# Shaping a nanobody against a cupin fold

The target was a mannose-6-phosphate isomerase-like protein of the cupin superfamily, from Nonomuraea.

Target sequence: MSLRRSSLCPPGYRIGTQGVSTLPPGAVSHAGRTHVHEGPEIFVIVSGAGVAHIDGTASGFAAGDVLIVEAGEEHHLEAVTEVVTAWMHLEPA

Starting nanobody, numbered sequentially along the chain: QVQLQESGGGLVQAGGSLRLSCAASGNTSSIQAMGWYRQAPGKEREFVAAIINSGITGYADSVKGRFTISRDNAKNTVYLQMNSLKPEDTAVYYCASLAGTYWGQGTQVTVSS

A model of the two together, with the target as the first chain:
């Protein structure tokens, strides 16, 4: 088996904060909190399914999806099943 | 604009079954998931079950194995089959689009012991 590798981090950015989060069914990420966003955020959906809200637009997601939130976009995720995400906040390099 | 209308609530003895319906009307094409929440007196509203347009379903632990959510896309209707009901299931049940943008008026389910 050969491994194909690609960077998630676009040119001009570096990975700042990052983590893995688990949302139980029915949970809403970011629970109504608002913070200043200076760079994009990437979510890789490791497992589960739900709905992402990005700047008021709702889209379904499932395991294997990559969600990109641009700087300044309001967002939250809603878990329908248990959802595991790997996320990273990008910073200008 | 979307309107959600619940039906099927009522009084039932413990161990019994009820089937709730939620009919959606209006501009429903933007709804990606629908679900059920419930609120008992003096308690916070809690998640019960949801179904995504893809057909994937999720349940709260307290109802898993007893409740089944399903969808009839031709009728824009979501159903909650509730079996093996317990007095603890007594609540007002609300149909909602996920994220809570649209909510129904609620339907009372009362489970007597």
């Amino acid at each position: 088996m050969s491994l194909r590798r690609s960077s998630l981090c676009p040119p001009g950015y570096r990975i700042g904060t990052q983590g893995v989060s688990t949302l139980p069914p029915g949970a809403v990420s970011h629970a109504g909190r608002t913070h200043v966003h200076e760079g994009p955020e990437i979510f890789v959906i490791v497992s589960g399914a739900g709905v992402a809200h990005i700047d008021g637009t709702a889209s379904g997601f499932a395991a294997g999806d990559v969600l990109i939130v641009e700087a300044g976009e309001e967002h939250h995720l809603e878990a329908v099943t248990e959802v595991v995400t790997a996320w990273m906040h990008l910073e200008p390099a | 604009q979307v309107q959600l209308q619940e039906s099927g609530g009522g009084l039932v003895q413990a161990g019994g079954s009820l089937r709730l319906s939620c009919a959606a009307s209006g501009n429903t094409s933007s709804i990606q998931a629908m679900g059920w929440y419930r609120q008992a007196p003096g308690k916070e509203r809690e998640f019960v079950a949801a179904i995504i347009n893809s057909g994937i379903t999720g349940y709260a632990d307290s109802v898993k194995g007893r409740f089944t959510i399903s969808r009839d896309n031709a009728k824009n209707t979501v159903y909650l089959q509730m079996n093996s009901l317990k007095p603890e299931d007594t609540a007002v049940y609300y149909c909602a689009s996920l994220a809570g943008t649209y909510w129904g008026q609620g339907t009372q389910v009362t489970v007597s012991s």

Every structure and binding effect described here was computed, and none was measured.

## CDR2 and CDR3 around the target's V80 and E78

The first mutant, G58I+A99Y, was strongly disfavored by the calculation. In the starting nanobody, G58 of CDR2 had only brushed the target's V80 and T81, and A99 of CDR3 had grazed its H53 and E78. With both swaps in place, the nanobody could no longer be positioned reliably. A light contact does not guarantee room for a large side chain, and either swap may have crowded the interface.

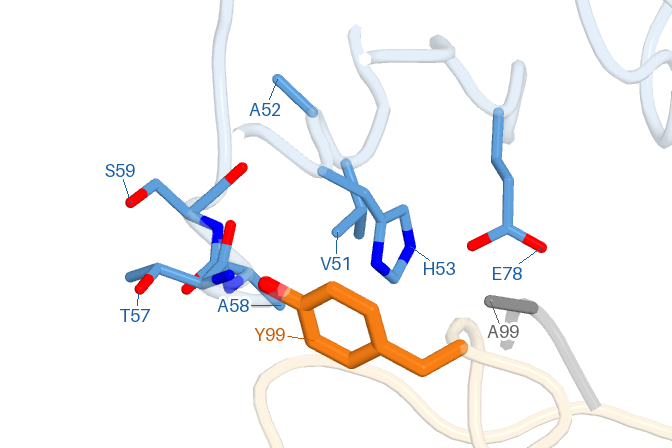
A99Y, laid onto the earlier design's pose near the target's V51, H53 and E78, with the old side chain in gray, the new one in orange and target residues in blue. The close-ups each come from a single predicted structure, whose polar contacts are dashed; only those that persist from model to model count as bonds in the text.

With A50Y+A99Y, predicted affinity decreased sharply. The nanobody's A50, in CDR2, had rested its methyl group against the target's V80, a snug nonpolar pairing with perhaps little space for an aromatic ring. This mutant also lacked a dependable binding arrangement. Tyrosine at 99 was common to both mutants, which made it a suspect, although it was never tested alone.

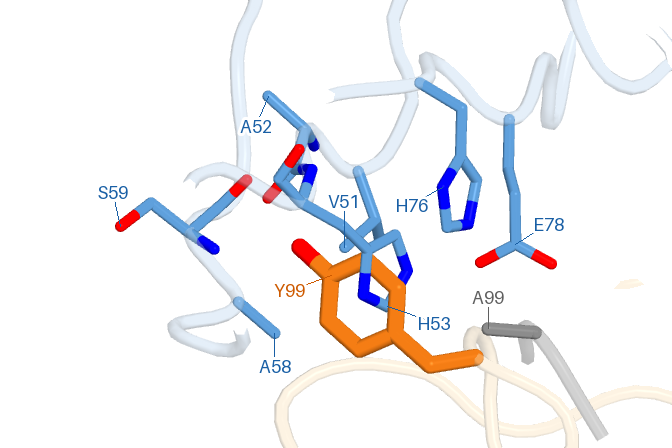
A99Y, overlaid on the earlier design's pose beside the target's V51, H53, H76 and E78.

The single swap I52S made the modelled interface deteriorate. I52 of CDR2 had lain across the target's A49, G50 and V80, a patch where a glycine and small hydrocarbon side chains offer a surface for a greasy partner. With serine, the placement of the nanobody became uncertain. A short, polar side chain probably left too much of that patch uncovered.

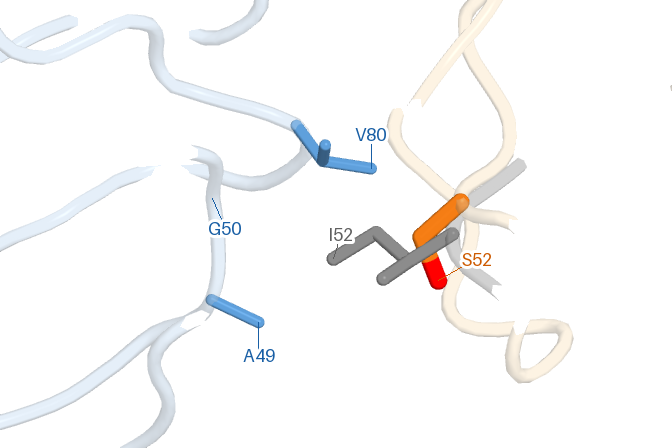
I52S, with the target's A49, G50 and V80.

G100V, in CDR3, was disfavored as well. The glycine had made no lasting contact with the target, yet the valine mutant found no convincing orientation, so a lost contact could not explain the result. Glycine can adopt backbone angles that a branched residue resists, and the loop may have depended on that freedom.

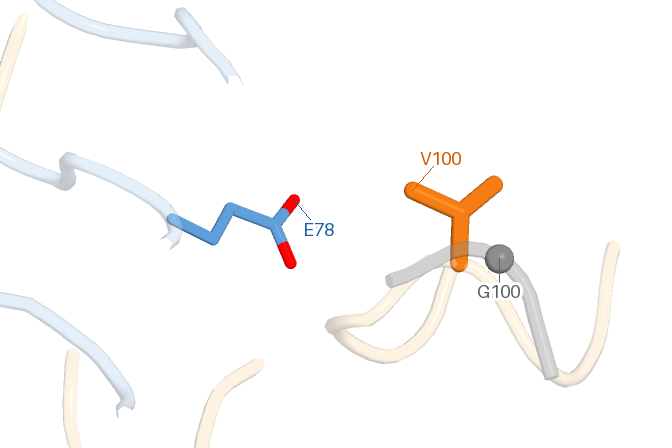
G100V, shown with the target's E78.

Predicted affinity increased with T57A, and this mutant became the working design. Threonine and alanine at this CDR2 position both skimmed the target's V80 and T81, so the contacts there gave no reason for the gain. Removing the hydroxyl and the branch may have let the loop settle differently.

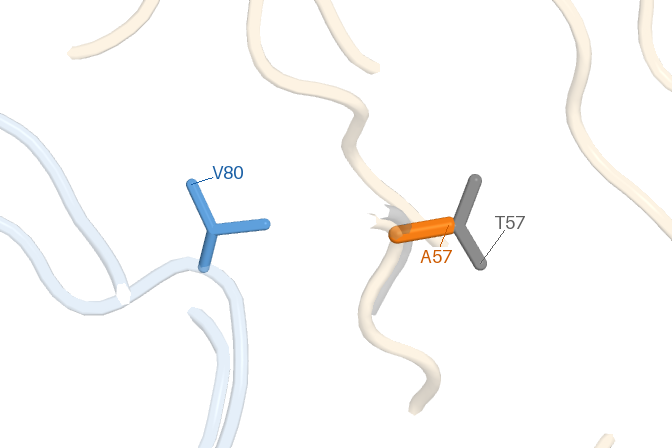
T57A, next to the target's V80.

On that background, G58I+A99R caused a steep deterioration of the modelled interface. The nanobody's G58 still lay at the fringe of the target's V80 and T81, but its A99 now leaned on the target's E78 and made a backbone hydrogen bond to it. Arginine beside a glutamate suggests a salt bridge, yet the mutant could not be docked with any confidence. Complementary charge helps only when the side chain fits, and here either the arginine or the isoleucine may have lacked room.

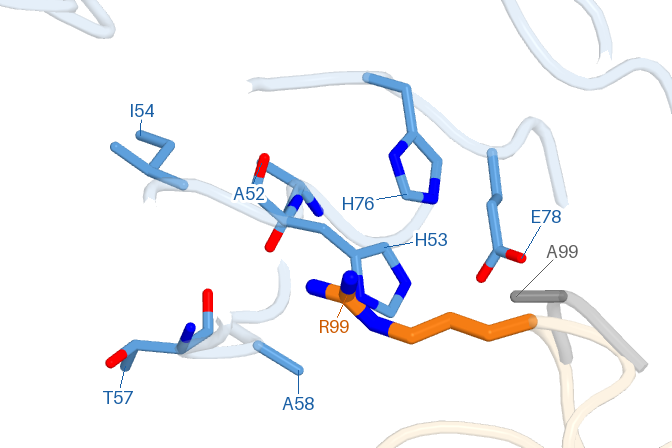
A99R, superimposed on the earlier design's pose among the target's H53, I54, H76 and E78.

## CDR2 and the target's A49, G50 and V80

The calculation disfavored I51V+Y59E, both in CDR2. Valine kept the faint contact that the nanobody's I51 had made with the target's V80. Its Y59 had just reached the target's P25 and V80, whereas glutamate reached only P25. Elsewhere, the nanobody's I52 lost its hold on the target's A49. A smaller side chain at 51 may have loosened the loop, or a charge at 59 may have suited its nonpolar surroundings poorly, and the mutant could not separate these possibilities.

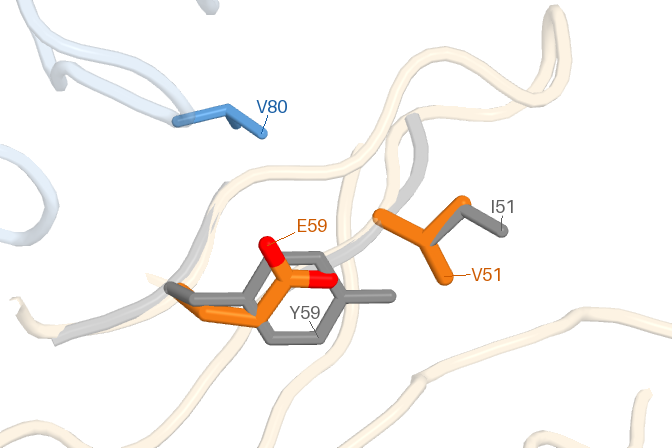
I51V and Y59E, with the target's V80.

I52L improved the modelled interface and was carried into the working design. Leucine covered the target's A49, G50 and V80, just as isoleucine had, and the differences appeared farther away. The nanobody's Q32, in CDR1, settled against the target's S59, its framework Y37 formed a hydrogen bond to the target's E78, and its A99 pressed against the target's H53. Leucine matches isoleucine in size but branches one carbon farther from the backbone, which may have seated the whole nanobody better. Together with the serine result, this suggested that the patch called for hydrocarbon bulk and was sensitive to its shape.

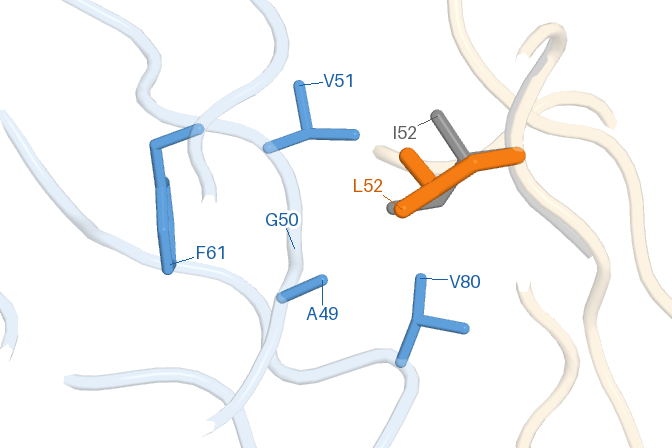
I52L, amid the target's A49, G50, V51, F61 and V80.

For N53W+A57T, predicted affinity decreased, and the working design stayed as it was. Neither asparagine nor tryptophan at the nanobody's position 53 engaged the target consistently, and the restored threonine grazed the target's V80 and T81 as alanine had. However, the nanobody's Q32 came away from the target's V51 and A58, and its A99 traded the target's H53 for E78. The decline agreed with the earlier preference for alanine over threonine at 57, though the tryptophan could also have contributed.

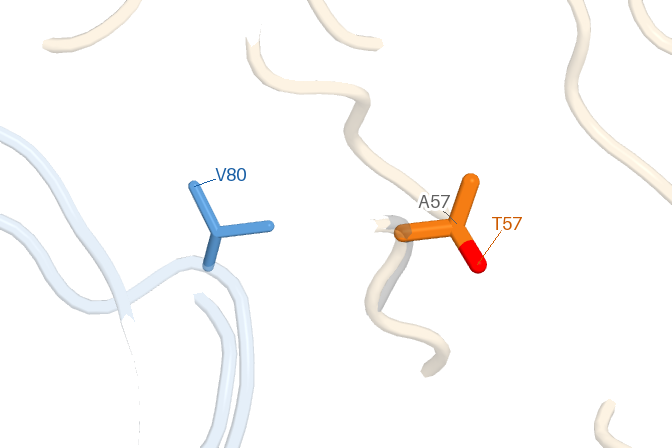
A57T, alongside the target's V80.

## The target's H53 and E78, and the edges of the site

Y59I+L98K left predicted affinity essentially unchanged and was not kept. Isoleucine at 59 gave up the tyrosine's glancing contacts with the target's P25 and V80. In CDR3, L98 had rested against the target's E78, while lysine made only light contact with its H53, G56 and E78, and no salt bridge emerged. The nanobody's Y37 lost its hydrogen bond to E78, but its A99 gained contact with the target's V28 and E78. These gains and losses may simply have cancelled.

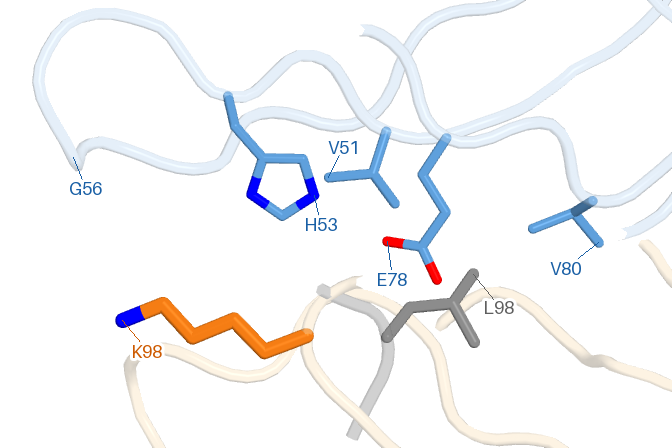
L98K, with the target's V51, H53, G56 and E78.

A57V+L98H was favored by the calculation and became the working design. Valine at 57 kept the same slight contact with the target's V80 and T81. The clearer change came at 98, where leucine had lain against the target's E78 and histidine now lay against its H53. The nanobody's A99 shifted the opposite way, from H53 to E78, and the hydrogen bond from its Y37 to E78 disappeared. Two histidine rings can nestle together well, which offered a plausible explanation, but neither swap was isolated.

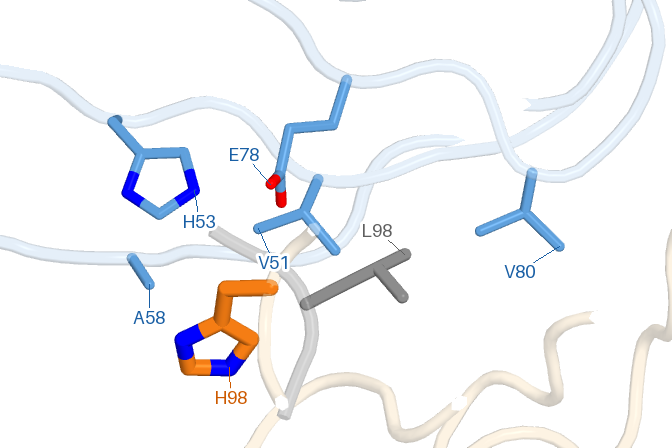
L98H, near the target's V51, H53, A58 and E78.

The modelled interface was much the same with Y59M, so tyrosine stayed. Methionine retained a marginal contact with the target's P25 and dropped the one with V80. The aromatic ring at this CDR2 position seemed to contribute little that a flexible nonpolar chain could not supply.

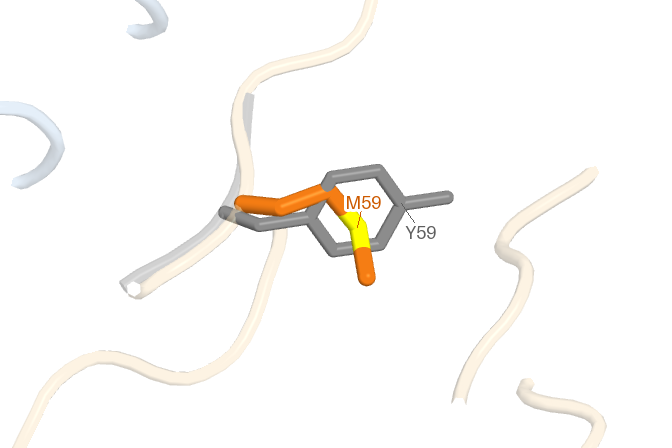
Y59M, with no target residue close enough to be drawn.

A99H was neither favored nor disfavored, and alanine was retained. Histidine preserved both the close contact with the target's E78 and the backbone hydrogen bond to it, and it also reached the target's V28. The added contact brought no predicted gain. Still, it showed that this CDR3 position could accept a ring, so the earlier results with tyrosine and arginine did not mean that only a tiny residue would fit.

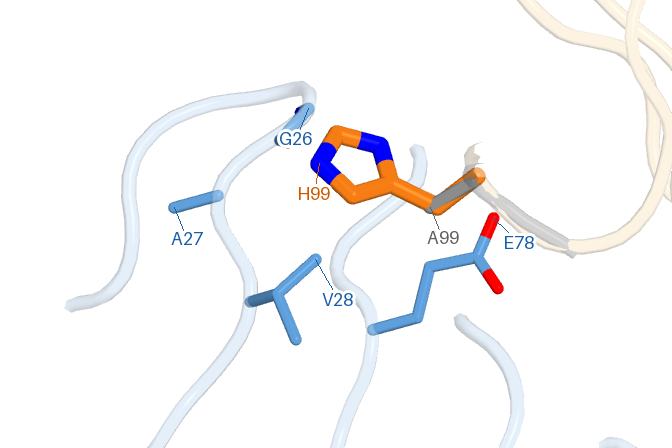
A99H, beside the target's G26, A27, V28 and E78.

Predicted affinity decreased greatly with L52K+G58S. The nanobody's L52 had covered the target's A49, G50 and V80, with its G58 at the edge of V80 and T81, and the mutant had no trustworthy placement. Lysine would bring a charge to a nonpolar patch that had already responded poorly to serine. The swap at 58, modest as it was, also removed a glycine and may have shared the blame.

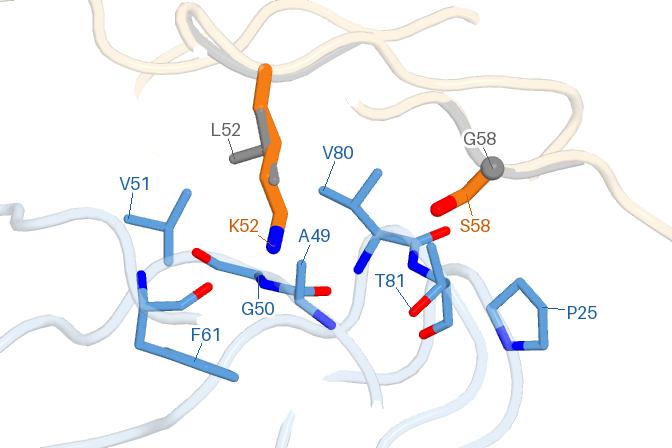
L52K and G58S, laid onto the earlier design's pose with the target's A49, G50, V80 and T81.

T101S made no appreciable difference to the modelled interface and was left behind. Threonine and serine at this CDR3 position both sat at the margin of the target's H53. The methyl group that distinguishes them apparently did little for the interface.

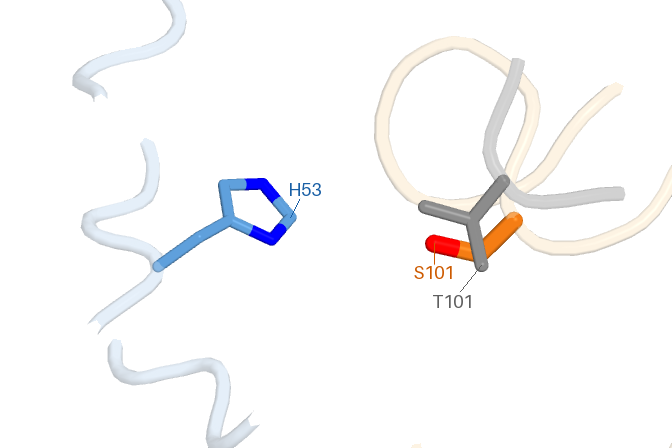
T101S, with the target's H53.

With H98P, the modelled interface deteriorated. The histidine in CDR3 had lain against the target's H53, whereas proline contacted its E78 instead. This single swap supported the value of the histidine pairing. Proline also restricts the backbone and lacks an amide hydrogen, however, so a change in loop shape may have added to the cost.

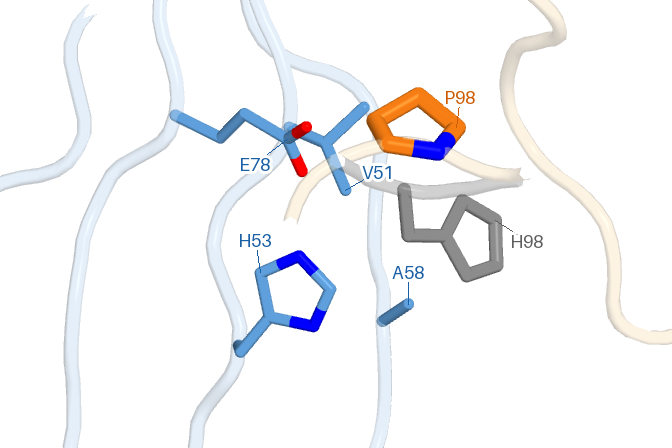
H98P, shown with the target's V51, H53, A58 and E78.

## The three loops around the target's E78 and V80

Predicted affinity increased with A33S+V57A, which became the working design. A33 of CDR1 had only skimmed the target's V51 and V80, but serine formed a hydrogen bond to its E78. A small hydroxyl is a natural partner for a carboxylate and demands little extra space. Meanwhile, the nanobody's A99 lost its backbone hydrogen bond to E78, so the glutamate had in effect changed partners. The return to alanine at 57 left the light contacts with the target's V80 and T81 as they were. The new bond was an attractive explanation, but alanine had been favored at 57 once before, and the credit could not be divided.

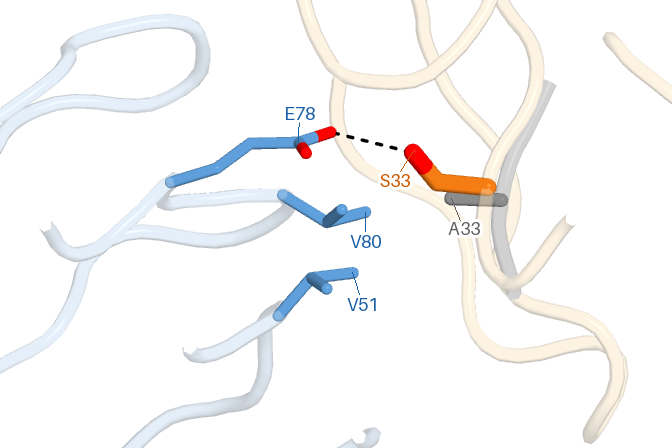
A33S, with the target's V51, E78 and V80.

The calculation heavily disfavored G58Y+A99R. In the working design, G58 had sat just within reach of the target's V80 and T81, and A99 had rested on its E78. The mutant yielded no reliable complex. Once again, arginine near the glutamate brought no visible reward, although a bulky ring in place of the CDR2 glycine could have masked any benefit.

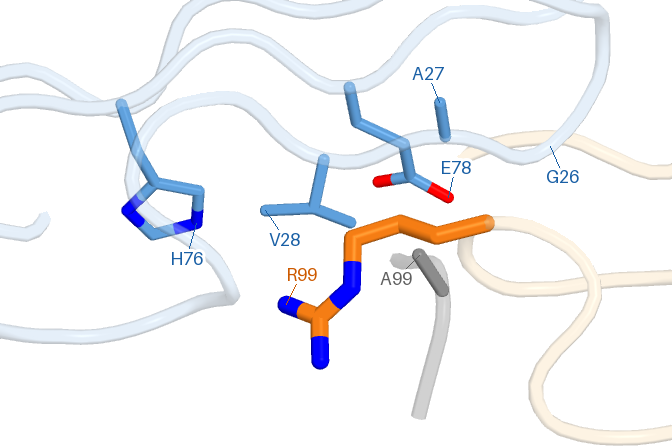
A99R, near the target's G26, V28, H76 and E78.

G58L+A99Y likewise produced a large decrease in predicted affinity. It replaced the same glycine near the target's V80 and T81 and the same alanine against its E78, and the position of the nanobody was again unresolved. Every mutant that altered G58 had fared very poorly, whether with isoleucine, serine, tyrosine or leucine. That pattern pointed to tight space or a backbone need for glycine, but each of those mutants had carried a second suspect swap.

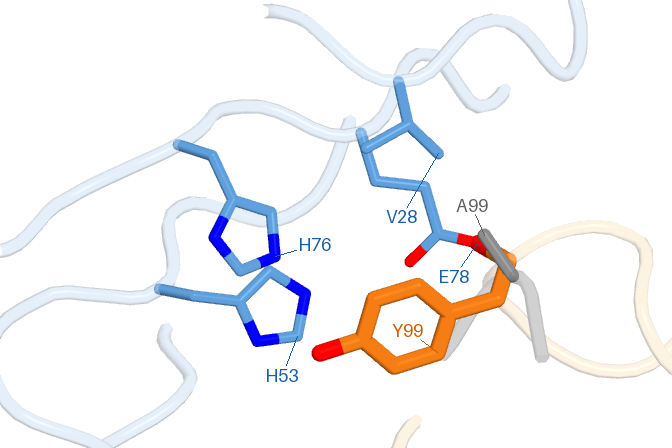
A99Y, among the target's V28, H53, H76 and E78.

## The assembled interface

The best design overall differed from the start by A33S+I52L+T57A+L98H. The calculation favored it far above the starting nanobody and gave it a confidently predicted interface.

Final sequence: QVQLQESGGGLVQAGGSLRLSCAASGNTSSIQSMGWYRQAPGKEREFVAAILNSGIAGYADSVKGRFTISRDNAKNTVYLQMNSLKPEDTAVYYCASHAGTYWGQGTQVTVSS

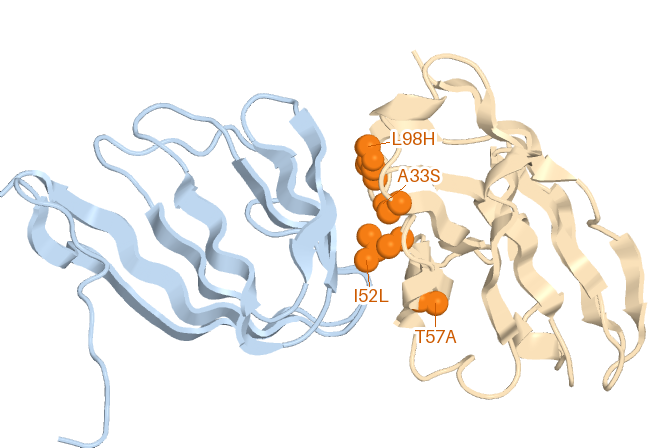
The whole final complex, with the target in pale blue, the nanobody in pale orange and the side chains that differ from the start as orange spheres.

The predictions favored nonpolar cover for the target's A49, G50 and V80. Leucine at the nanobody's position 52 did this best among the residues tried, flanked by A50 against V80 and I56 against A49. The nanobody's Q32 lay along the target's V51, A58 and S59, and its framework F47 rested on the target's P25 and G26, though neither residue was ever varied.

At the polar part of the site, the favored design offered a histidine at 98 to the target's H53, and a small hydrogen-bonding serine at 33 to its E78. Alanine at 99 was enough to sit against E78, with histidine equally acceptable. Alanine was preferred to threonine at 57, while methionine at 59 and serine at 101 changed little.

The predictions argued against polar or charged residues at 52, proline at 98 and valine in place of G100. Less certainly, because these swaps came only in pairs, they argued against replacing G58, putting tyrosine at 50, or putting tyrosine or arginine at 99. Overall, they favored a well-shaped hydrocarbon side chain on the target's nonpolar patch, modest polar partners for its H53 and E78, and the glycines at 58 and 100 left in place.